The target is the high-potential iron-sulfur protein of Rubrivivax gelatinosus.

Target sequence: APVDEKNPQAVALGYVSDAAKADKAKYKQFVAGSHCGNCALFQGKATDAVGGCPLFAGKQVANKGWCSAWAKKA

Starting minibinder sequence: MSAFEREIVESFREWHRRQGLKGPIVILRYKGNLYVFLRRGRRYYLWIISPNPAARYYSDEEARRKYRELSSRDPEVLAVFT

Backbone model:
């Protein structure tokens, strides 16, 4: 199931389905070019449009999305 | 353990299983926050997750430093996945 941006957990993590919409004023740790598709936690191929994320109980996040817990994939 | 904490622990257990058991995960609880430590190859990851709000992420040297600091404070160990 896809993550709803208005879900309380999504709001708490600043999740947006498009990284261009990330609240950079609130999340100063934002790294240019970061998105779920290149996040260490993303469950899927880097080219998949969506993938699971353990921060959302395995629900699908958009590849082009972002949240405040983004971590660079090694 | 709260329902929120259980959900996070269970979600990381399933994520770890799907990754083919690459790198251990240690999940600690301390003063209302969850500390999810992951080592993957030469990289070290830490997510600090609070129920209100957001997670913060640390890597490598900072993640290792926070692990040592937290370990000296007698945190509750919620999970160790190997």
């Amino acid at each position: 199931a896809p993550v709803d941006e208005k879900n309380p957990q999504a709001v708490a993590l600043g999740y947006v389905s498009d990284a261009a919409k990330a609240d950079k004023a609130k999340y100063k740790q934002f790294v240019a070019g970061s998105h779920c598709g290149n996040c260490a936690l993303f469950q899927g191929k880097a080219t998949d449009a969506v993938g699971g994320c353990p921060l959302f109980a395995g629900k699908q996040v958009a590849n082009k999305g972002w949240c405040s817990a983004w971590a660079k994939k090694a | 353990m709260s329902a929120f904490e259980r959900e996070i622990v269970e979600s990381f257990r399933e994520w770890h299983r799907r990754q083919g058991l690459k790198g251990p995960i240690v999940i600690l609880r301390y003063k209302g926050n969850l500390y999810v430590f992951l080592r993957r190859g030469r990289r070290y990851y830490l997510w600090i997750i609070s129920p209100n709000p957001a997670a913060r992420y640390y890597s490598d040297e900072e993640a290792r430093r926070k692990y040592r600091e937290l370990s000296s404070r007698d945190p509750e160990v919620l999970a160790v996945f190997t």

All structures and effects on binding described here are computational predictions, not measurements.

## Variant 1: Y57A

The replacement Y57A removes a ring from binder strand 4 that rests against target Ala71. Predicted binding is greatly improved, and the replacement is carried forward. The alanine contacts target Ala69, and its small size may let the strand settle more comfortably against the target.

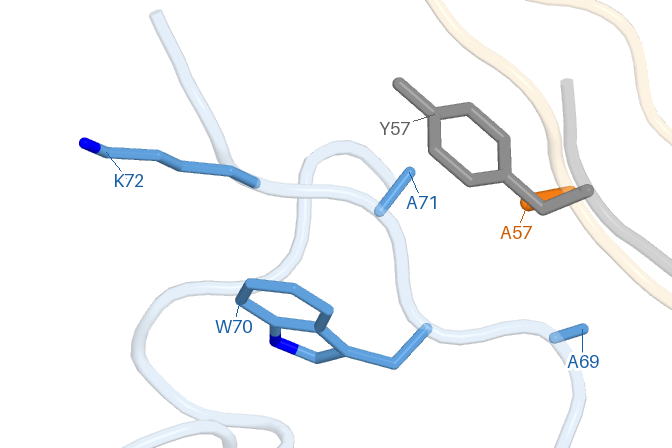
Y57A near target Ala69, Trp70, Ala71 and Lys72, with the old side chain gray, the new one orange and target residues blue. In every panel, a dashed line is a polar contact in that particular model; the text goes by what most predictions agree on, which may be fewer bonds.

## Variant 2: A55W

Binder Ala55, also in strand 4, forms a backbone hydrogen bond with target Ser68. With A55W, predicted affinity falls sharply, and the variant is dropped. The tryptophan only grazes target Ser68 and Ala69, and binder Pro53 and Ala57 lose contacts, suggesting that the ring displaces the strand.

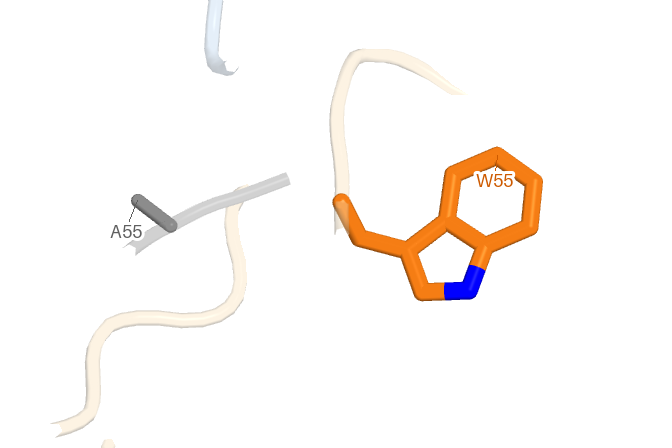
A55W, with the old binder superimposed on the new pose.

## Variant 3: W47V

W47V shortens binder Trp47 in strand 3, which lies against target Ala40, Leu41 and Ala69 and hydrogen-bonds to the Ala69 backbone. Predicted binding is strongly reduced, so tryptophan stays. Valine retains only the Leu41 contact, probably because it lacks the indole's reach, and its side chain cannot donate a hydrogen bond.

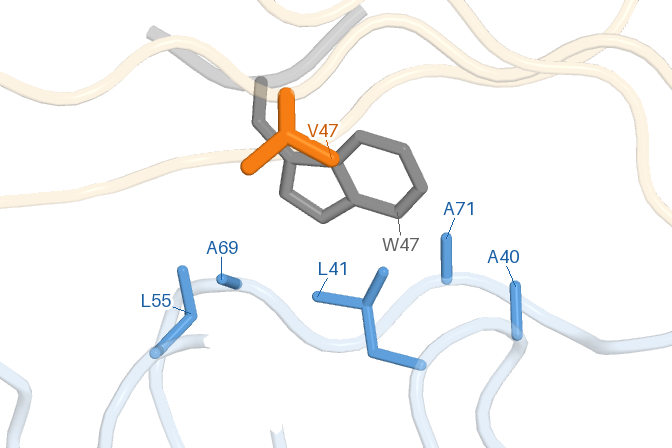
W47V with target Ala40, Leu41, Leu55, Ala69 and Ala71.

## Variant 4: A55S

A55S adds a hydroxyl to the binder alanine whose backbone bonds to target Ser68. Predicted affinity falls far below that of the best design so far. Serine keeps this bond and adds a backbone bond to target Gln29, but binder Pro53 leaves target Gln9 and Ala12. Even a small polar group may alter how the strand sits.

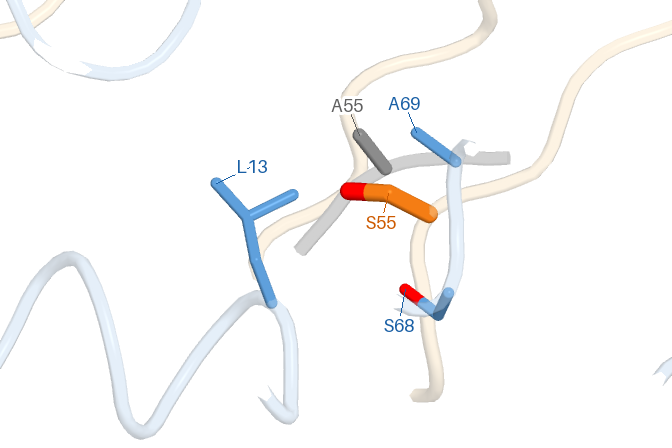
A55S with target Leu13, Ser68 and Ala69.

## Variant 5: W47S and R56N

W47S removes the indole lying on target Ala40, Leu41 and Ala69, while R56N replaces a strand 4 arginine that skims target Gln29, Ser68 and Ala69. Predicted binding is greatly reduced, and neither is kept. The binder shifts, leaving its Ser47 with only faint contacts, while its Asn56 meets target Leu13 and bonds to the Ala12 backbone. Losing the indole is a plausible cause, though the replacements are not separated.

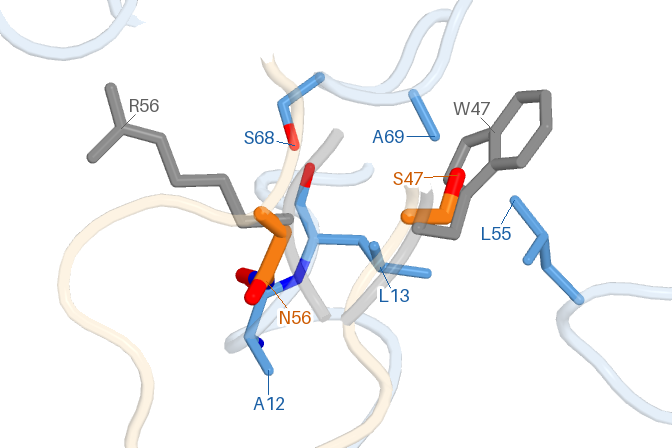
W47S and R56N near target Ala12, Leu13, Leu55 and Ala69, with the old binder superimposed on the new pose.

## Variant 6: K66R

Binder Lys66, in helix 2, has no persistent target contact. K66R leaves predicted binding essentially unchanged and is not adopted. Arginine also makes no lasting contact, and conserving the charge away from the interface probably changes little.

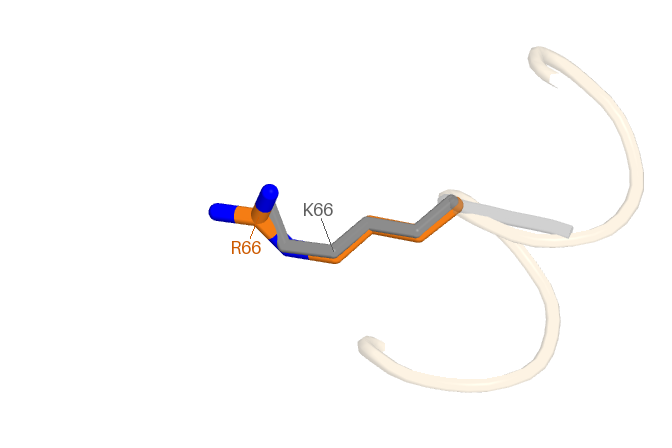
K66R, with no target residue close enough to draw.

## Variant 7: F12L

F12L replaces a ring in binder helix 1 that covers target Leu41, Pro54 and Leu55. Predicted affinity falls steeply, and phenylalanine is retained. Leucine reaches only Pro54, and binder Trp15 loses its bond to the target Leu41 backbone. The branched side chain may fit this hydrophobic patch poorly and unsettle its neighbor.

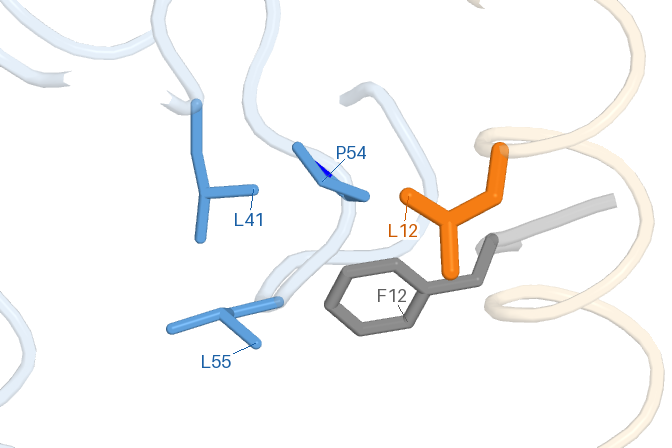
F12L with target Leu41, Pro54 and Leu55.

## Variant 8: W15F and S71L

W15F changes a binder helix 1 residue that contacts target Leu41, Gln43 and Pro54 and bonds to the Leu41 backbone, while S71L changes a helix 2 residue without lasting target contact. Predicted binding is about unchanged, and the pair is set aside. Binder Phe15 touches the same residues without the hydrogen bond, and Leu71 stays off the interface, suggesting that the bond is dispensable.

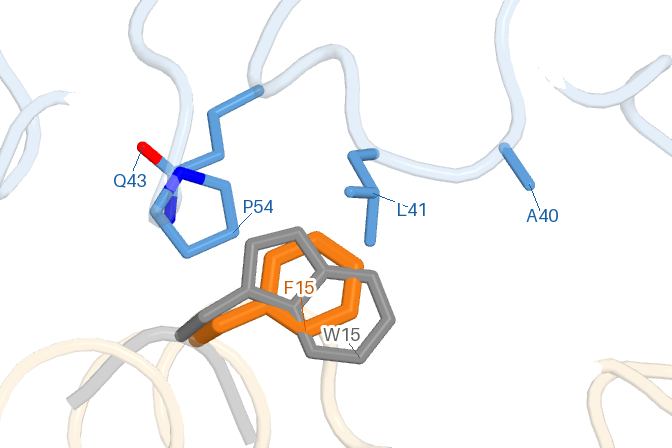
W15F with target Ala40, Leu41, Gln43 and Pro54.

## Variant 9: W47M

W47M puts a flexible chain in place of the binder ring spanning target Ala40, Leu41 and Ala69. The result is a large fall in predicted affinity, and the variant is discarded. Like valine, methionine contacts only Leu41 and loses the bond to Ala69, so hydrophobicity alone appears insufficient.

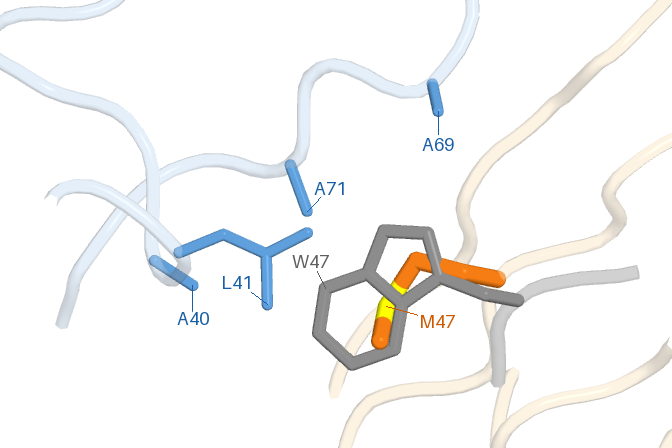
W47M with target Ala40, Leu41, Ala69 and Ala71.

## Variant 10: F12M and A55Q

F12M replaces the ring over target Leu41, Pro54 and Leu55, and A55Q enlarges the alanine bonded to target Ser68. Predicted binding is much reduced relative to the best design so far. Binder Met12 keeps only target Pro54, while binder Gln55 trades the Ser68 bond for contact with target Gln29. Either loss could contribute.

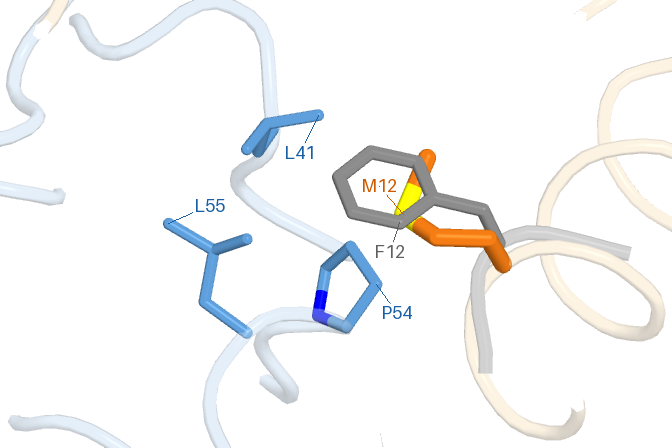
F12M with target Leu41, Pro54 and Leu55.

## Variant 11: S11Y

Binder Ser11, in helix 1, sits against target Pro54. With S11Y, predicted affinity falls substantially, so serine remains. Tyrosine touches both Pro54 and target Ala57, but binder Glu7, Phe12 and Ile49 lose their respective contacts with target Ala57, Leu41 and Leu55. The added bulk may wedge the surfaces apart.

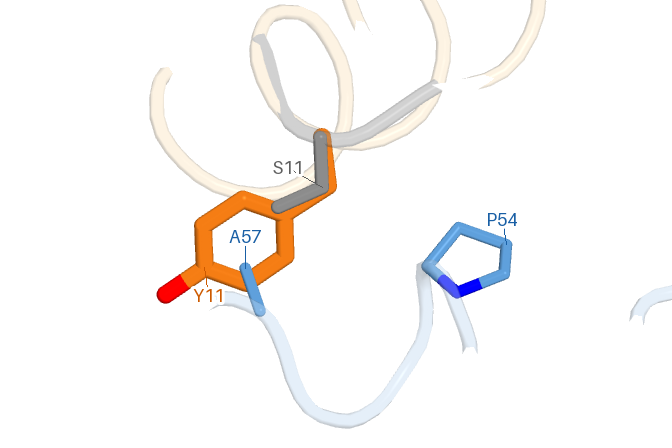
S11Y with target Pro54 and Ala57.

## Variant 12: A55V

A55V introduces a branched side chain where the binder backbone bonds to target Ser68. Predicted binding is reduced, though less than in the earlier variants at this position, and alanine stays. Valine preserves the bond and reaches target Leu13, Leu55 and Ala69, but binder Glu7, Trp15 and Ile49 lose contacts. The local gain seems to come at the expense of the wider fit.

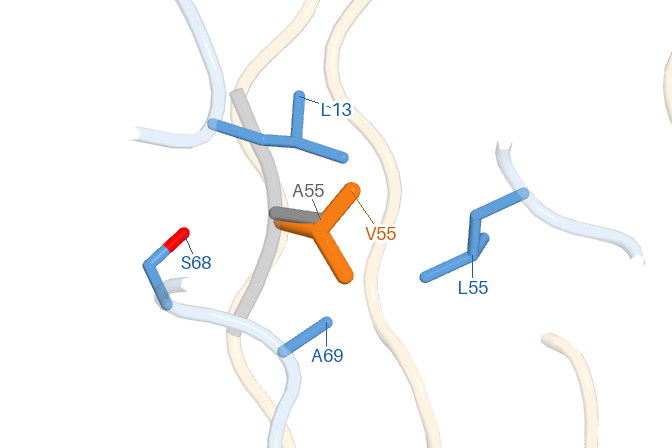
A55V with target Leu13, Leu55, Ser68 and Ala69.

## Variant 13: F12M and A54I

F12M again removes the ring over target Leu41, Pro54 and Leu55, now with A54I at a strand 4 position that brushes target Ala12 and Leu13. Predicted binding is roughly unchanged, and neither is adopted. Binder Met12 contacts only target Pro54, and the isoleucine remains peripheral, but binder Ile8 gains target Leu55, perhaps compensating. The contrast with variant 10 points toward A55Q as the main liability there.

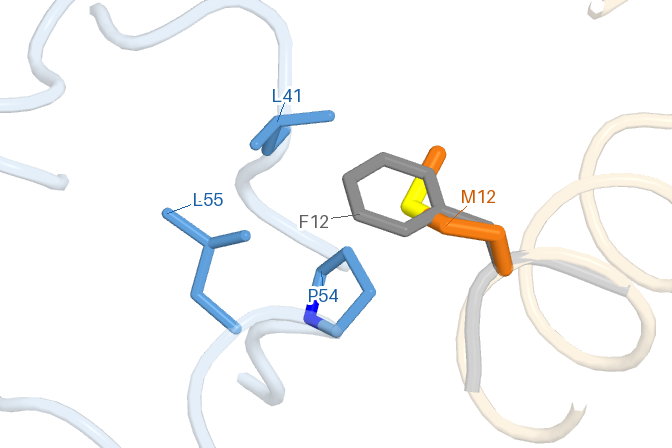
F12M beside target Leu41, Pro54 and Leu55.

## Variant 14: R56W

R56W replaces the binder arginine that lightly touches target Gln29, Ser68 and Ala69. Predicted affinity falls, and arginine is kept. Tryptophan engages those residues no more closely, while binder Pro53 loses target Gln9 and binder Trp47 gains target Ala71. These small changes do not clearly explain the result.

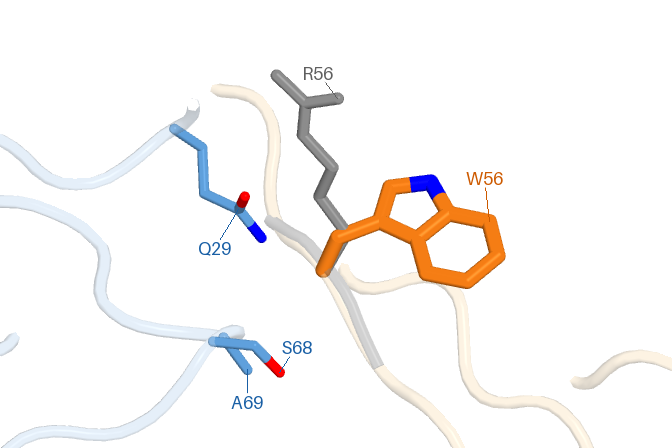
R56W with target Gln29, Ser68 and Ala69.

## Variant 15: R40V and P53G

R40V replaces a binder strand 2 arginine that grazes target Ala40, and P53G removes a strand 4 proline resting on target Gln9 and Ala12. Predicted binding is improved, and both join Y57A in the best design so far. Binder Val40 contacts target Ala74, and binder Gly53 forms a backbone hydrogen bond with target Gln9. Glycine offers flexibility and an amide hydrogen that proline lacks, while valine suits a strand, so either could be responsible.

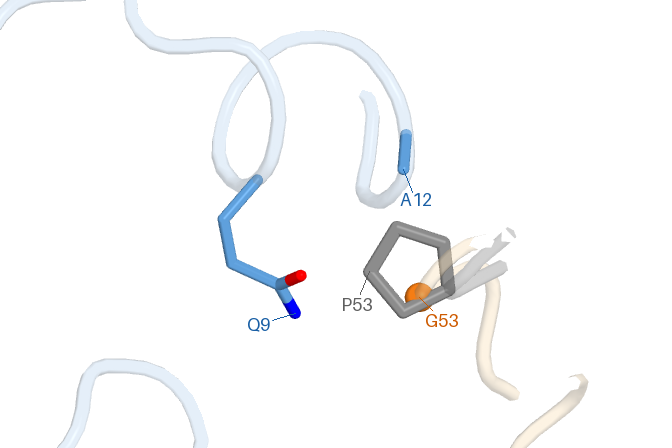
P53G with target Gln9 and Ala12.

## Variant 16: A54I

A54I, now alone and next to binder Gly53, enlarges the alanine that skims target Ala12 and Leu13. Predicted binding is reduced, and the replacement is dropped. Isoleucine settles against Ala12, but binder Ile49 and Arg56 lose target Leu55 and Gln29, respectively. Here, as in variant 13, extra bulk seems to offer no net benefit.

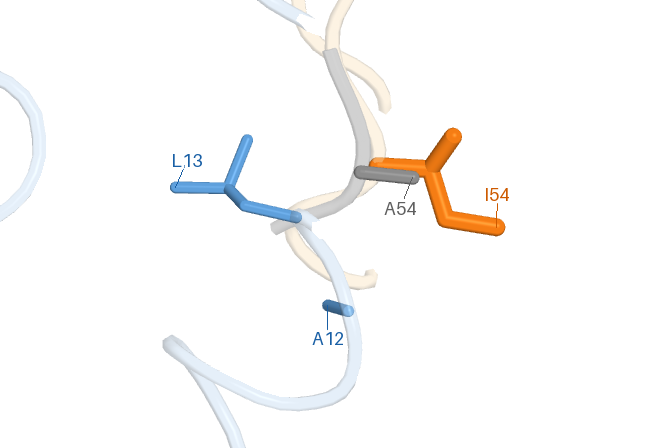
A54I with target Ala12 and Leu13.

## Variant 17: W15F

W15F alone replaces the binder indole that contacts target Leu41, Gln43 and Pro54 and bonds to the Leu41 backbone. Predicted affinity rises slightly, and the replacement is kept. As in variant 8, phenylalanine preserves the packing without the bond. The packing appears to be what matters, although the contacts do not explain the small gain.

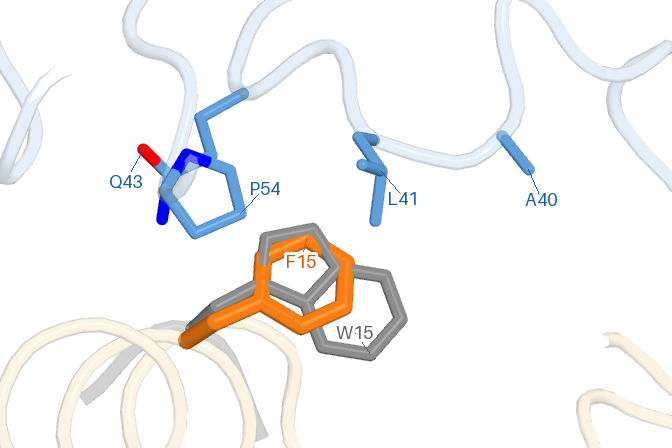
W15F beside target Ala40, Leu41, Gln43 and Pro54.

## The resulting design

Variant 17 is the best design overall, carrying W15F, R40V, P53G and Y57A. Its predicted binding is greatly improved over the start, and its interface is modelled with confidence.

Final sequence: MSAFEREIVESFREFHRRQGLKGPIVILRYKGNLYVFLRVGRRYYLWIISPNGAARAYSDEEARRKYRELSSRDPEVLAVFT

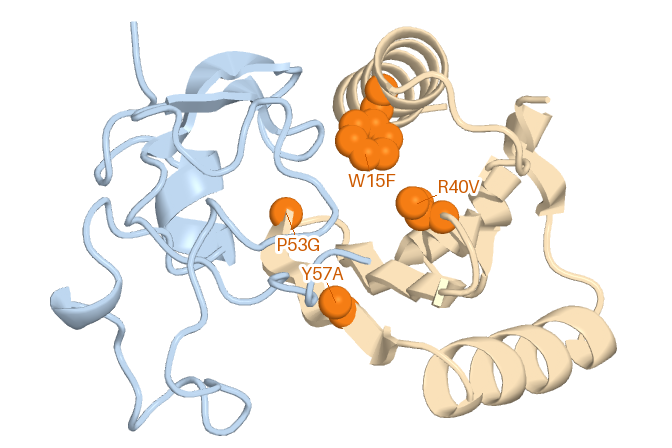
The final complex, with the target pale blue, the binder pale orange and side chains that differ from the start as orange spheres.

The predictions favor aromatic binder residues around target Leu41, Pro54, Leu55 and Ala69. Position 47 does best with tryptophan, which combines broad packing with a bond to the target backbone. Position 12 favors phenylalanine over leucine, with methionine tolerated in one pairing, and position 15 accepts phenylalanine or tryptophan. Binder Tyr45, never varied, adds bonds to the backbone of target Lys72 and Ala74.

Along binder strand 4, the predictions favor small residues: alanine at 54, 55 and 57, and glycine at 53, tested only together with valine at 40. They argue against a bulky ring at binder positions 11, 56 or 57, and against larger or more polar side chains at 55, where new local contacts tend to cost established ones elsewhere.